# Substitutions in a minibinder against a bacterial DNA polymerase

The target was a bacterial DNA-directed DNA polymerase, possibly a single domain of it.

Target sequence: MDPSDPEQNVSTAPHRKIIHIDMDAFYASVEQRDNSDLCGKPVAVGGSAERGVVAAASYEARKFAVRSAMPSVTAKRQCPELIFVKPRFEVYKAISRQIRDIFAEHTPIIEPLSLDEAYLDVTENLQDIPLARDIALRIREKIKAETGLNASARARPGPR

Starting binder: RRRRRARADEEDLMFVKKLLRKVLRYFRENYGESSDSRAIRFFRSFLDENYGDDADEILRRVQ

Co-folded model of the target and the binder:
Amino acid sequence: MDPSDPEQNVSTAPHRKIIHIDMDAFYASVEQRDNSDLCGKPVAVGGSAERGVVAAASYEARKFAVRSAMPSVTAKRQCPELIFVKPRFEVYKAISRQIRDIFAEHTPIIEPLSLDEAYLDVTENLQDIPLARDIALRIREKIKAETGLNASARARPGPR
Amino acid sequence: RRRRRARADEEDLMFVKKLLRKVLRYFRENYGESSDSRAIRFFRSFLDENYGDDADEILRRVQ
């Protein structure tokens, strides 16, 4: 550390290595993992009643423009074969904790944004892996290996 | 019967707050700027189904 030169060349100096992680269609993919009858089908997690809301939509449902926050009646109109499942929040929380344990193998600096999304500061990572993209790949692979679920992970310049 | 309210409550609130923001945005975009009370009434039904008696407290805390 050199306090005499704090801002000598900030425009070209590396700052932080940040990885943005989010789980792909998290709640819906969990339900498809745990019930093979739902695999490959348009699934919405949330209420199925006329006053319900889609909490998450599978990739198949998204092809019919079904998305999070959509009223269930609207989602059903756009995708008549849409299958509604009730959320299992304790399962999602347990998986979220499992995923955060994977993050912790690489960095103690974890900023969770939701159960399925986080920023990781890997500037000084715990595995001595020099490239953030390689850390992101390892995290994504371990998530898949341990949970069977897909994540998107990308290296970003800080600060978010 | 044991409850871990503090930890579960924070994770629940994080999820609920994010979903409510999306619901409000969806309703404003599709039904106009005066739709917030309608959106909250609609969202309350979701909370009732998924959180039961805790729904009122959760809704108060995320607004």

All structures here were generated by a model, and all effects on binding were computed from them rather than measured.

## Y26L

Y26, on the binder's first helix, lay against target M70 and P71. Per the model, Y26L probably impaired recognition of the target severely compared with the reference, meaning the best design so far (here, the starting binder). Leucine only grazed target A69, M70 and P71, suggesting that it could not cover this surface as the broad ring had.

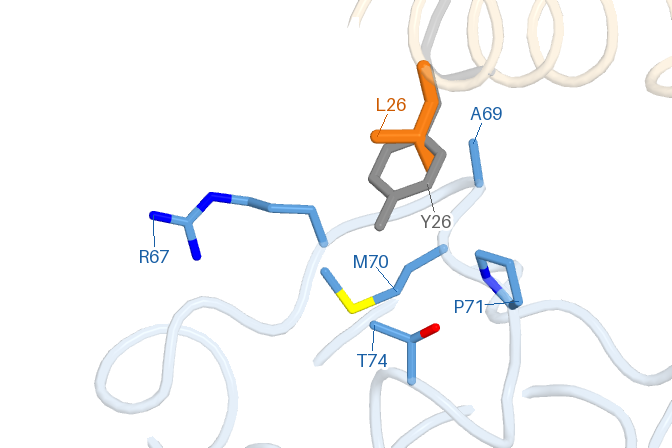
Y26L beside target M70 and P71, with the old side chain in gray, the new one in orange and target residues in blue. Dashes in these pictures mark polar contacts in a single prediction; the text follows the consensus of the predictions, so the two can differ.

## Y26V

This design replaced the same ring over target M70 and P71 with valine. In predicted binding, the advantage went to the reference by a wide margin. V26 merely brushed target A69, so a hydrophobic side chain apparently needed more reach to be useful here.

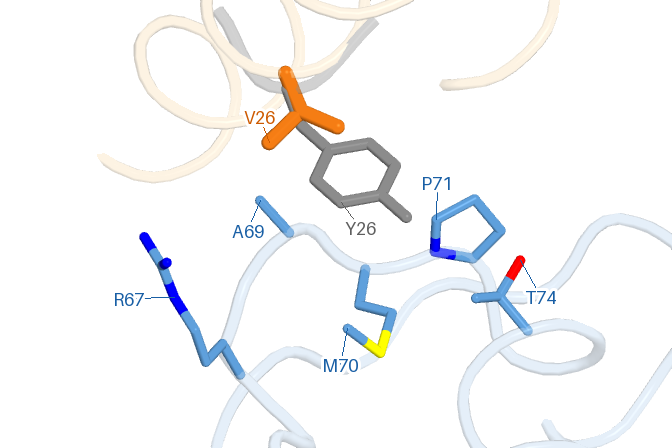
Y26V, with target A69, M70 and P71.

## D12M, M14S and K22L

On the first helix, D12 formed a salt bridge with target K93, M14 rested on target L113 and S114, and K22 skimmed target S68 and A69. With all three replaced, the binder's predicted hold was far looser. The model could not place the variant reliably, leaving the lost charges and lost methionine packing as suspects that could not be separated.

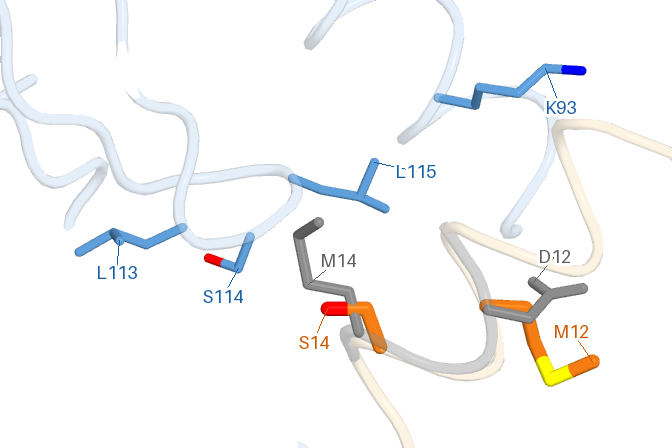
M14S and D12M, with target K93, L113 and S114.

## D12Y and V23A

D12 paired with target K93, while V23, farther along the first helix, sat against target A69. The D12Y/V23A variant's modelled grip was looser than the reference's. Y12 lay on target F89 instead of making the salt bridge, and A23 hardly reached A69. Other contacts vanished too, including binder E11's bridge to target R97. The new aromatic contact seemingly did not repay these losses.

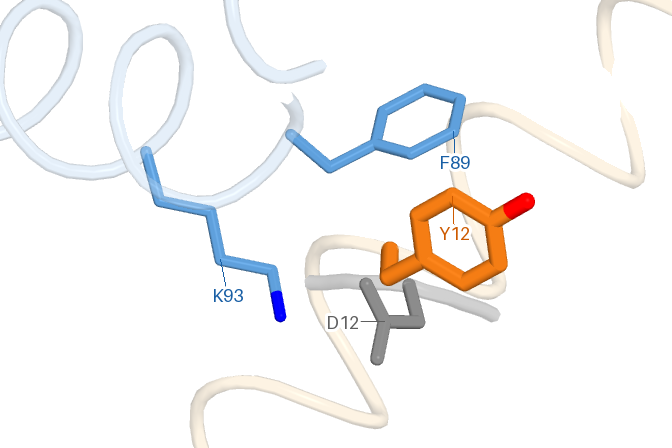
D12Y, with target F89 and K93.

## L19E, Y26E and Y51V

Binder L19, on the first helix, touched target A55, Y26 covered target M70 and P71, and Y51, on the second helix, grazed target F89. Per the model, the three substitutions probably impaired recognition.

The binder adopted a different pose, with E19 hydrogen bonding to target Y27 and the backbone of target L115. E26 only brushed target S68, and V51 had no lasting contact. Trading hydrophobic packing for carboxylates, which are costly to remove from water, may have outweighed the new bonds.

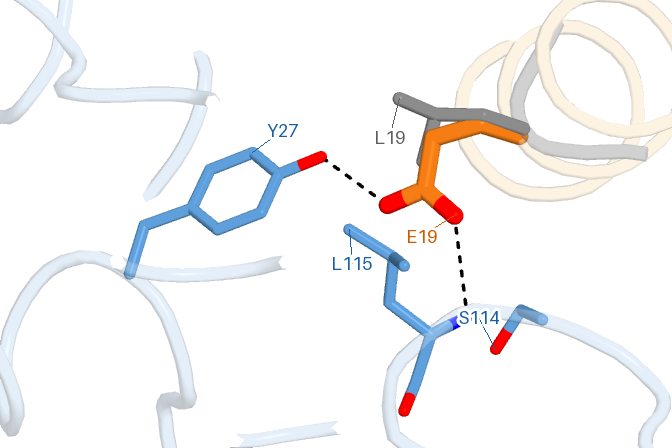
L19E with target Y27, S114 and L115, the old binder laid onto the new pose.

## V23A

This design shortened only V23, the binder residue resting on target A69. In predicted binding against the reference, the advantage went to the variant, and V23A was carried forward.

Alanine scarcely touched A69, but binder L19 gained packing on target V53, and binder E49 gained a hydrogen bond to target S48. The smaller side chain may have let its neighbours settle. The result also pointed to D12Y as the liability in the earlier pair.

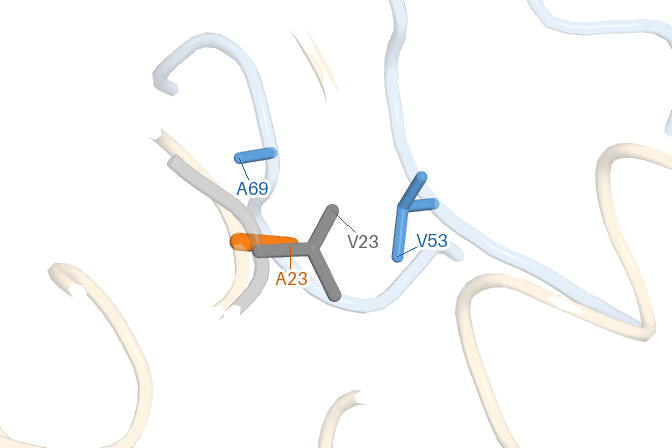
V23A, with target V53 and A69.

## E11R, D12N and F46Y

On the first helix, E11 bridged to target R97 and R100 while touching target K93 and L115, and D12 paired with K93. On the second, F46 lay against target G46, V53 and A55. The substitutions made the computed hold much looser, and no dependable pose emerged. Removing acids and adding arginine beside a basic patch plausibly caused repulsion, though the added hydroxyl at position 46 could also have mattered.

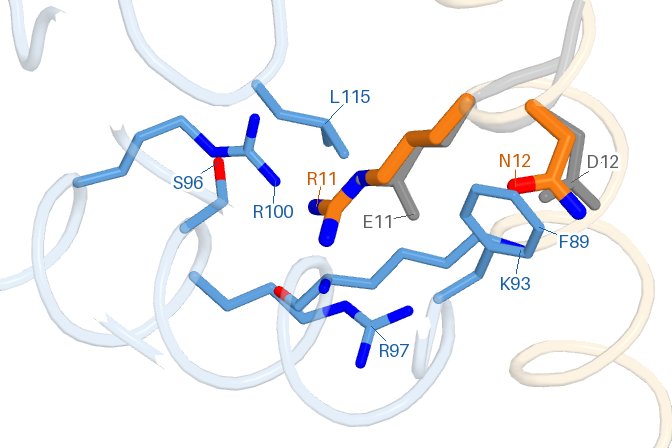
E11R and D12N with target K93, R97 and R100, the variant laid onto the earlier design's pose.

## E11S, Y26M and E49R

Binder E11 paired with target R97 and R100, Y26 covered target M70 and P71, and second-helix E49 engaged target S48 and R51. The variant's predicted grip was far looser than before, and its position on the target was uncertain. It gave up an aromatic ring and acids facing separate basic patches, any of which might have been costly.

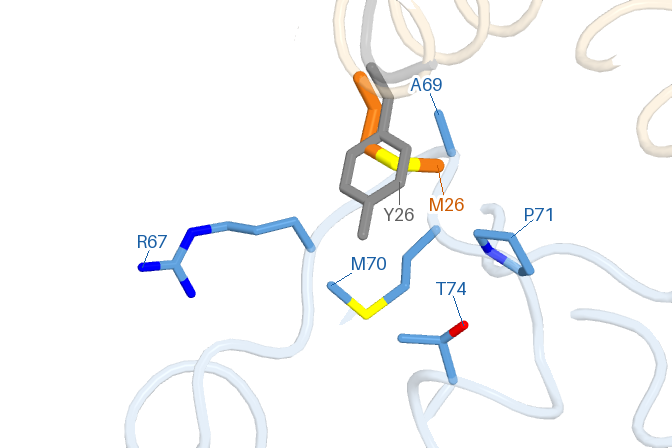
Y26M, with target A69, M70 and P71.

## D9Q and K18Q

D9, in a binder loop, formed a salt bridge with target K93. K18, on the first helix, bridged to target D116 and E117 and hydrogen bonded to target S114. Per the model, changing both to glutamine probably impaired recognition greatly. Q9 had no stable partner and Q18 simply leaned on S114, suggesting that neutral amides were poor replacements for complementary charges.

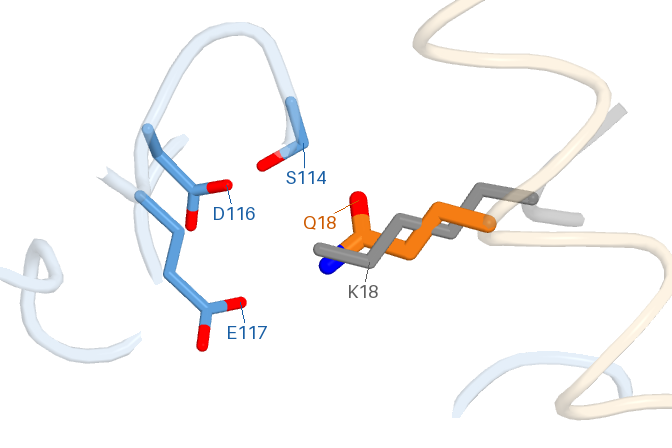
K18Q, with target S114, D116 and E117.

## E11M and L19W

Binder E11 paired with target R97 and R100, and L19 nestled among target V53, A55 and A69. Predicted binding strongly favored the reference over E11M/L19W.

M11 lay along target K93, S96, R97 and L115 without salt bridges, and W19 extended to target V54 and S68. Meanwhile, binder F15 and F46 both lost contact with A55. Tryptophan may have crowded its neighbours, although the missing charge at position 11 was an equally plausible cause.

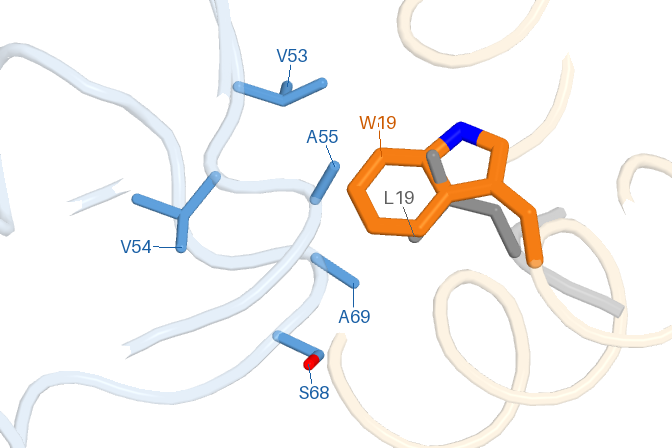
L19W among target V53, V54, A55, S68 and A69.

## F42V and Y51L

On the second helix, F42 touched target P71 and Y51 touched target F89. After both substitutions, the modelled hold was neither appreciably tighter nor looser, so the reference stayed.

V42 met target G52, L51 kept the F89 contact, and binder F43 reached target V53, while binder E11 lost its contacts with target K93 and R97. Gains and losses may have balanced, and neither ring seemed essential.

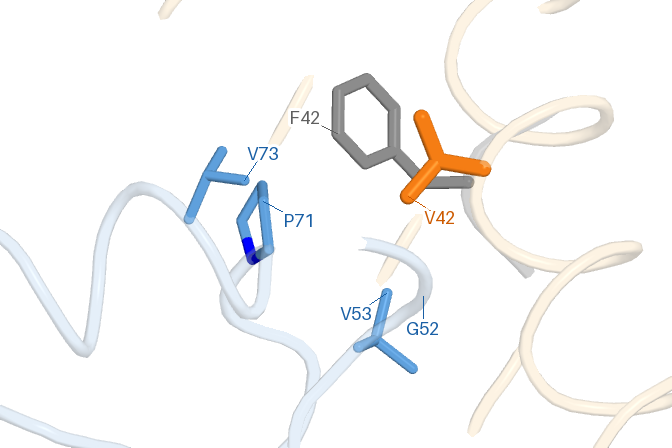
F42V, with target G52, V53 and P71.

## K18Q and E29D

Binder K18 engaged target S114, D116 and E117, whereas E29, on the same helix, had no consistent contact. The K18Q/E29D variant's expected grip was much looser than the reference's.

Q18 kept the hydrogen bond to S114 but lost the salt bridges, D29 remained unengaged, and packing shifted elsewhere. Both designs containing K18Q had now fared poorly, hinting that its charge mattered, though neither tested it alone.

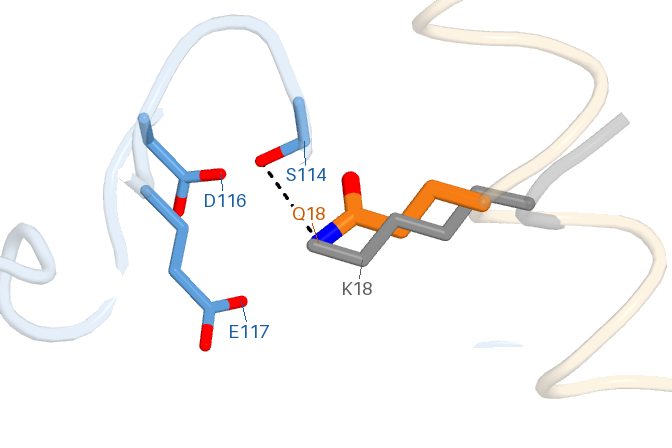
K18Q beside target S114, D116 and E117.

## S45D and E49D

On the second helix, S45 lightly touched target R51 and G52, while E49 bridged to R51 and hydrogen bonded to target S48. Per the model, S45D with E49D probably enhanced recognition, and this design became the reference.

D45 lay against R51 and formed a salt bridge with it. D49 kept its own bridge but lost the S48 bond. Flanking the arginine with acids likely more than covered that loss.

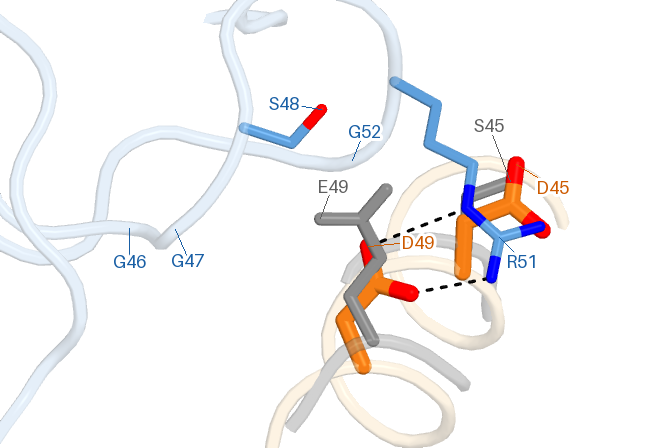
E49D and S45D, with target S48, R51 and G52.

## F46M and D49F

Binder F46 rested on target V53 and A55, and D49 paired with target R51. Against F46M/D49F, the reference held a large advantage in predicted binding. The variant had no trustworthy pose to inspect. Losing either a rigid ring on the hydrophobic patch or an acid beside R51 could have contributed.

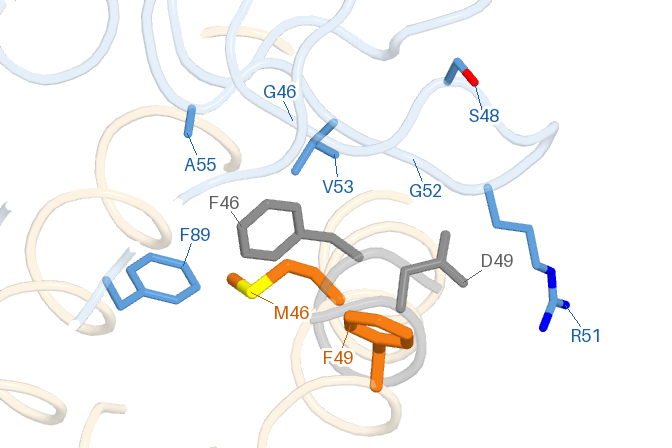
F46M and D49F, with target R51, V53 and A55.

## F27L and D45I

First-helix F27 touched target P71, and second-helix D45 bridged to target R51. The two substitutions left the predicted hold far looser. L27 still reached P71 and I45 lay against target R51 and G52, but the salt bridge was gone and binder F15 lost target A55. Nonpolar contact with arginine was probably a poor trade for charge pairing, though F27L may have shared the blame.

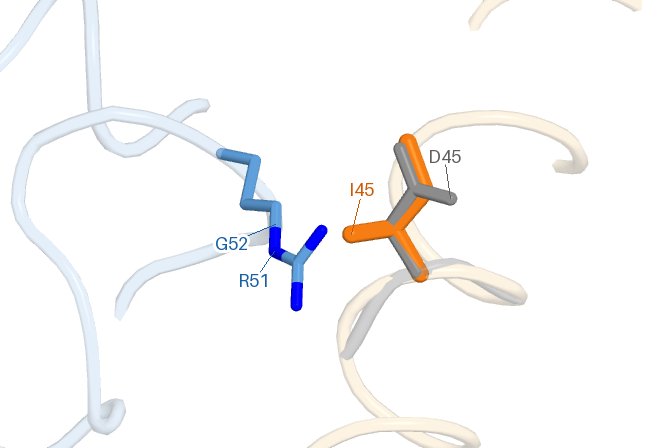
D45I, with target R51 and G52.

## F46V and Y51D

On the second helix, F46 covered target V53 and A55, and Y51 leaned on target F89. The F46V/Y51D variant's computed grip was far looser than before, and the model found no convincing placement. Valine may have been too short for its patch, and aspartate ill suited to an aromatic neighbour.

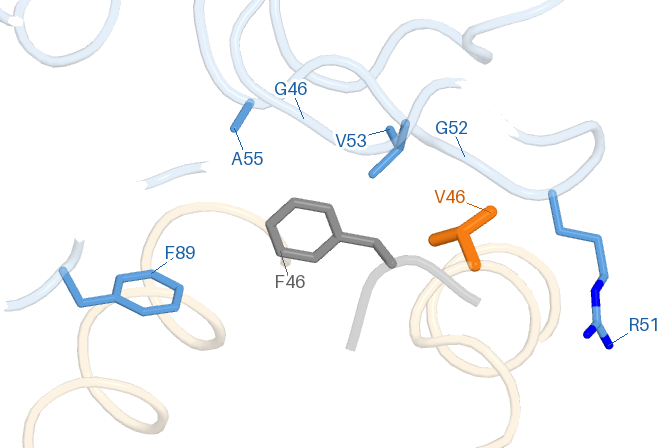
F46V, with target V53, A55 and F89.

## Y26D

This design put an acid in place of the binder ring that covered target M70 and P71. Per the model, Y26D probably impaired recognition. The binder shifted to another pose, in which D26 made a backbone hydrogen bond with target S68. As with leucine and valine, the likely cost was the loss of tyrosine's broad packing surface.

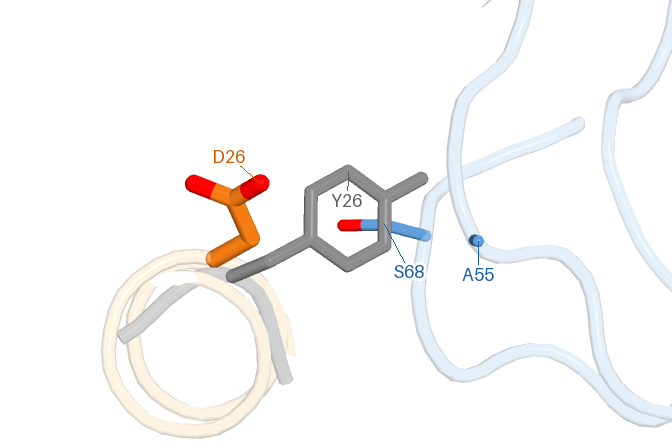
Y26D with target A55 and S68, the old binder laid onto the new pose.

## D45S

Binder D45, which paired with target R51, reverted to serine while D49 stayed. In predicted binding, the advantage lay heavily with the reference. S45 hardly reached R51, and binder L19, F27 and F46 lost contact with target V53, P71 and A55, respectively, despite some new packing elsewhere. This single substitution showed the value of D45 in the model, perhaps because its salt bridge steadied the wider interface.

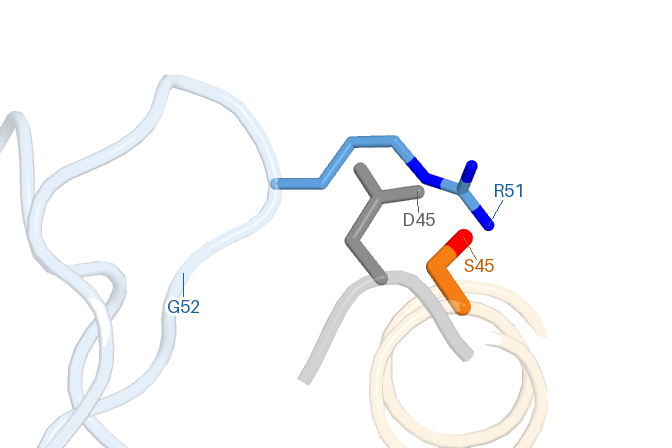
D45S, with target R51 and G52.

## A23V, R38Q and F42T

First-helix A23 grazed target A69. On the second helix, R38 had no regular contact and F42 touched target P71. Together, the substitutions made the predicted hold tighter, and the design became the reference.

V23 sat against target V53 and A69, T42 met target G52, and Q38 stayed unengaged, while binder L19 lost V53. Since alanine had earlier beaten valine at position 23, the preferred size may have depended on its neighbours, or the other substitutions may have supplied the gain.

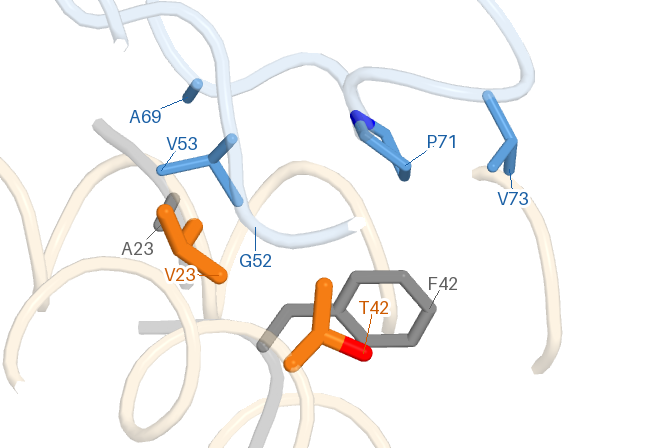
F42T and A23V, with target G52, V53, A69 and P71.

## The resulting binder

The best design overall carried R38Q, F42T, S45D and E49D, with position 23 back at its original valine. It was predicted to bind far better than the starting binder, through a confidently modelled interface.

Final sequence: RRRRRARADEEDLMFVKKLLRKVLRYFRENYGESSDSQAIRTFRDFLDDNYGDDADEILRRVQ

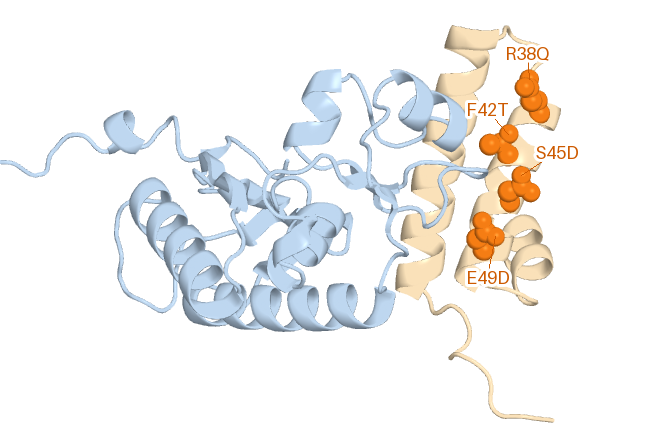
The whole final complex, with the target in pale blue, the binder in pale orange and side chains that differ from the start as orange spheres.

## What this target wants from a binder

The predictions favored a hydrophobic centre of well-fitted side chains. Binder F15 lay on target Y27, A55 and F89, while binder L19, V23, F43 and F46 covered the patch formed by target V53, A55 and A69. Binder Y26 spanned target M70 and P71, with F27 alongside, and tyrosine beat every replacement tried at position 26. Designs that altered L19 or F46 also lost ground, although always with other substitutions present.

Around that centre, the predictions favored complementary charges: acids at binder positions 9, 11 and 12 facing target K93, R97 and R100, and aspartates at 45 and 49 facing target R51. The evidence was cleanest for D45. Lysine at binder position 18 also seemed worth keeping, though its bridges to target D116 and E117 were not among the final design's main contacts.

There was more freedom at binder position 23, which took alanine or valine depending on context, at 42, which accepted valine or threonine, and at 51, which tolerated leucine alongside F42V. The predictions argued against shrinking Y26, putting charges on the hydrophobic patches, and giving up salt bridges in exchange for extra nonpolar contact.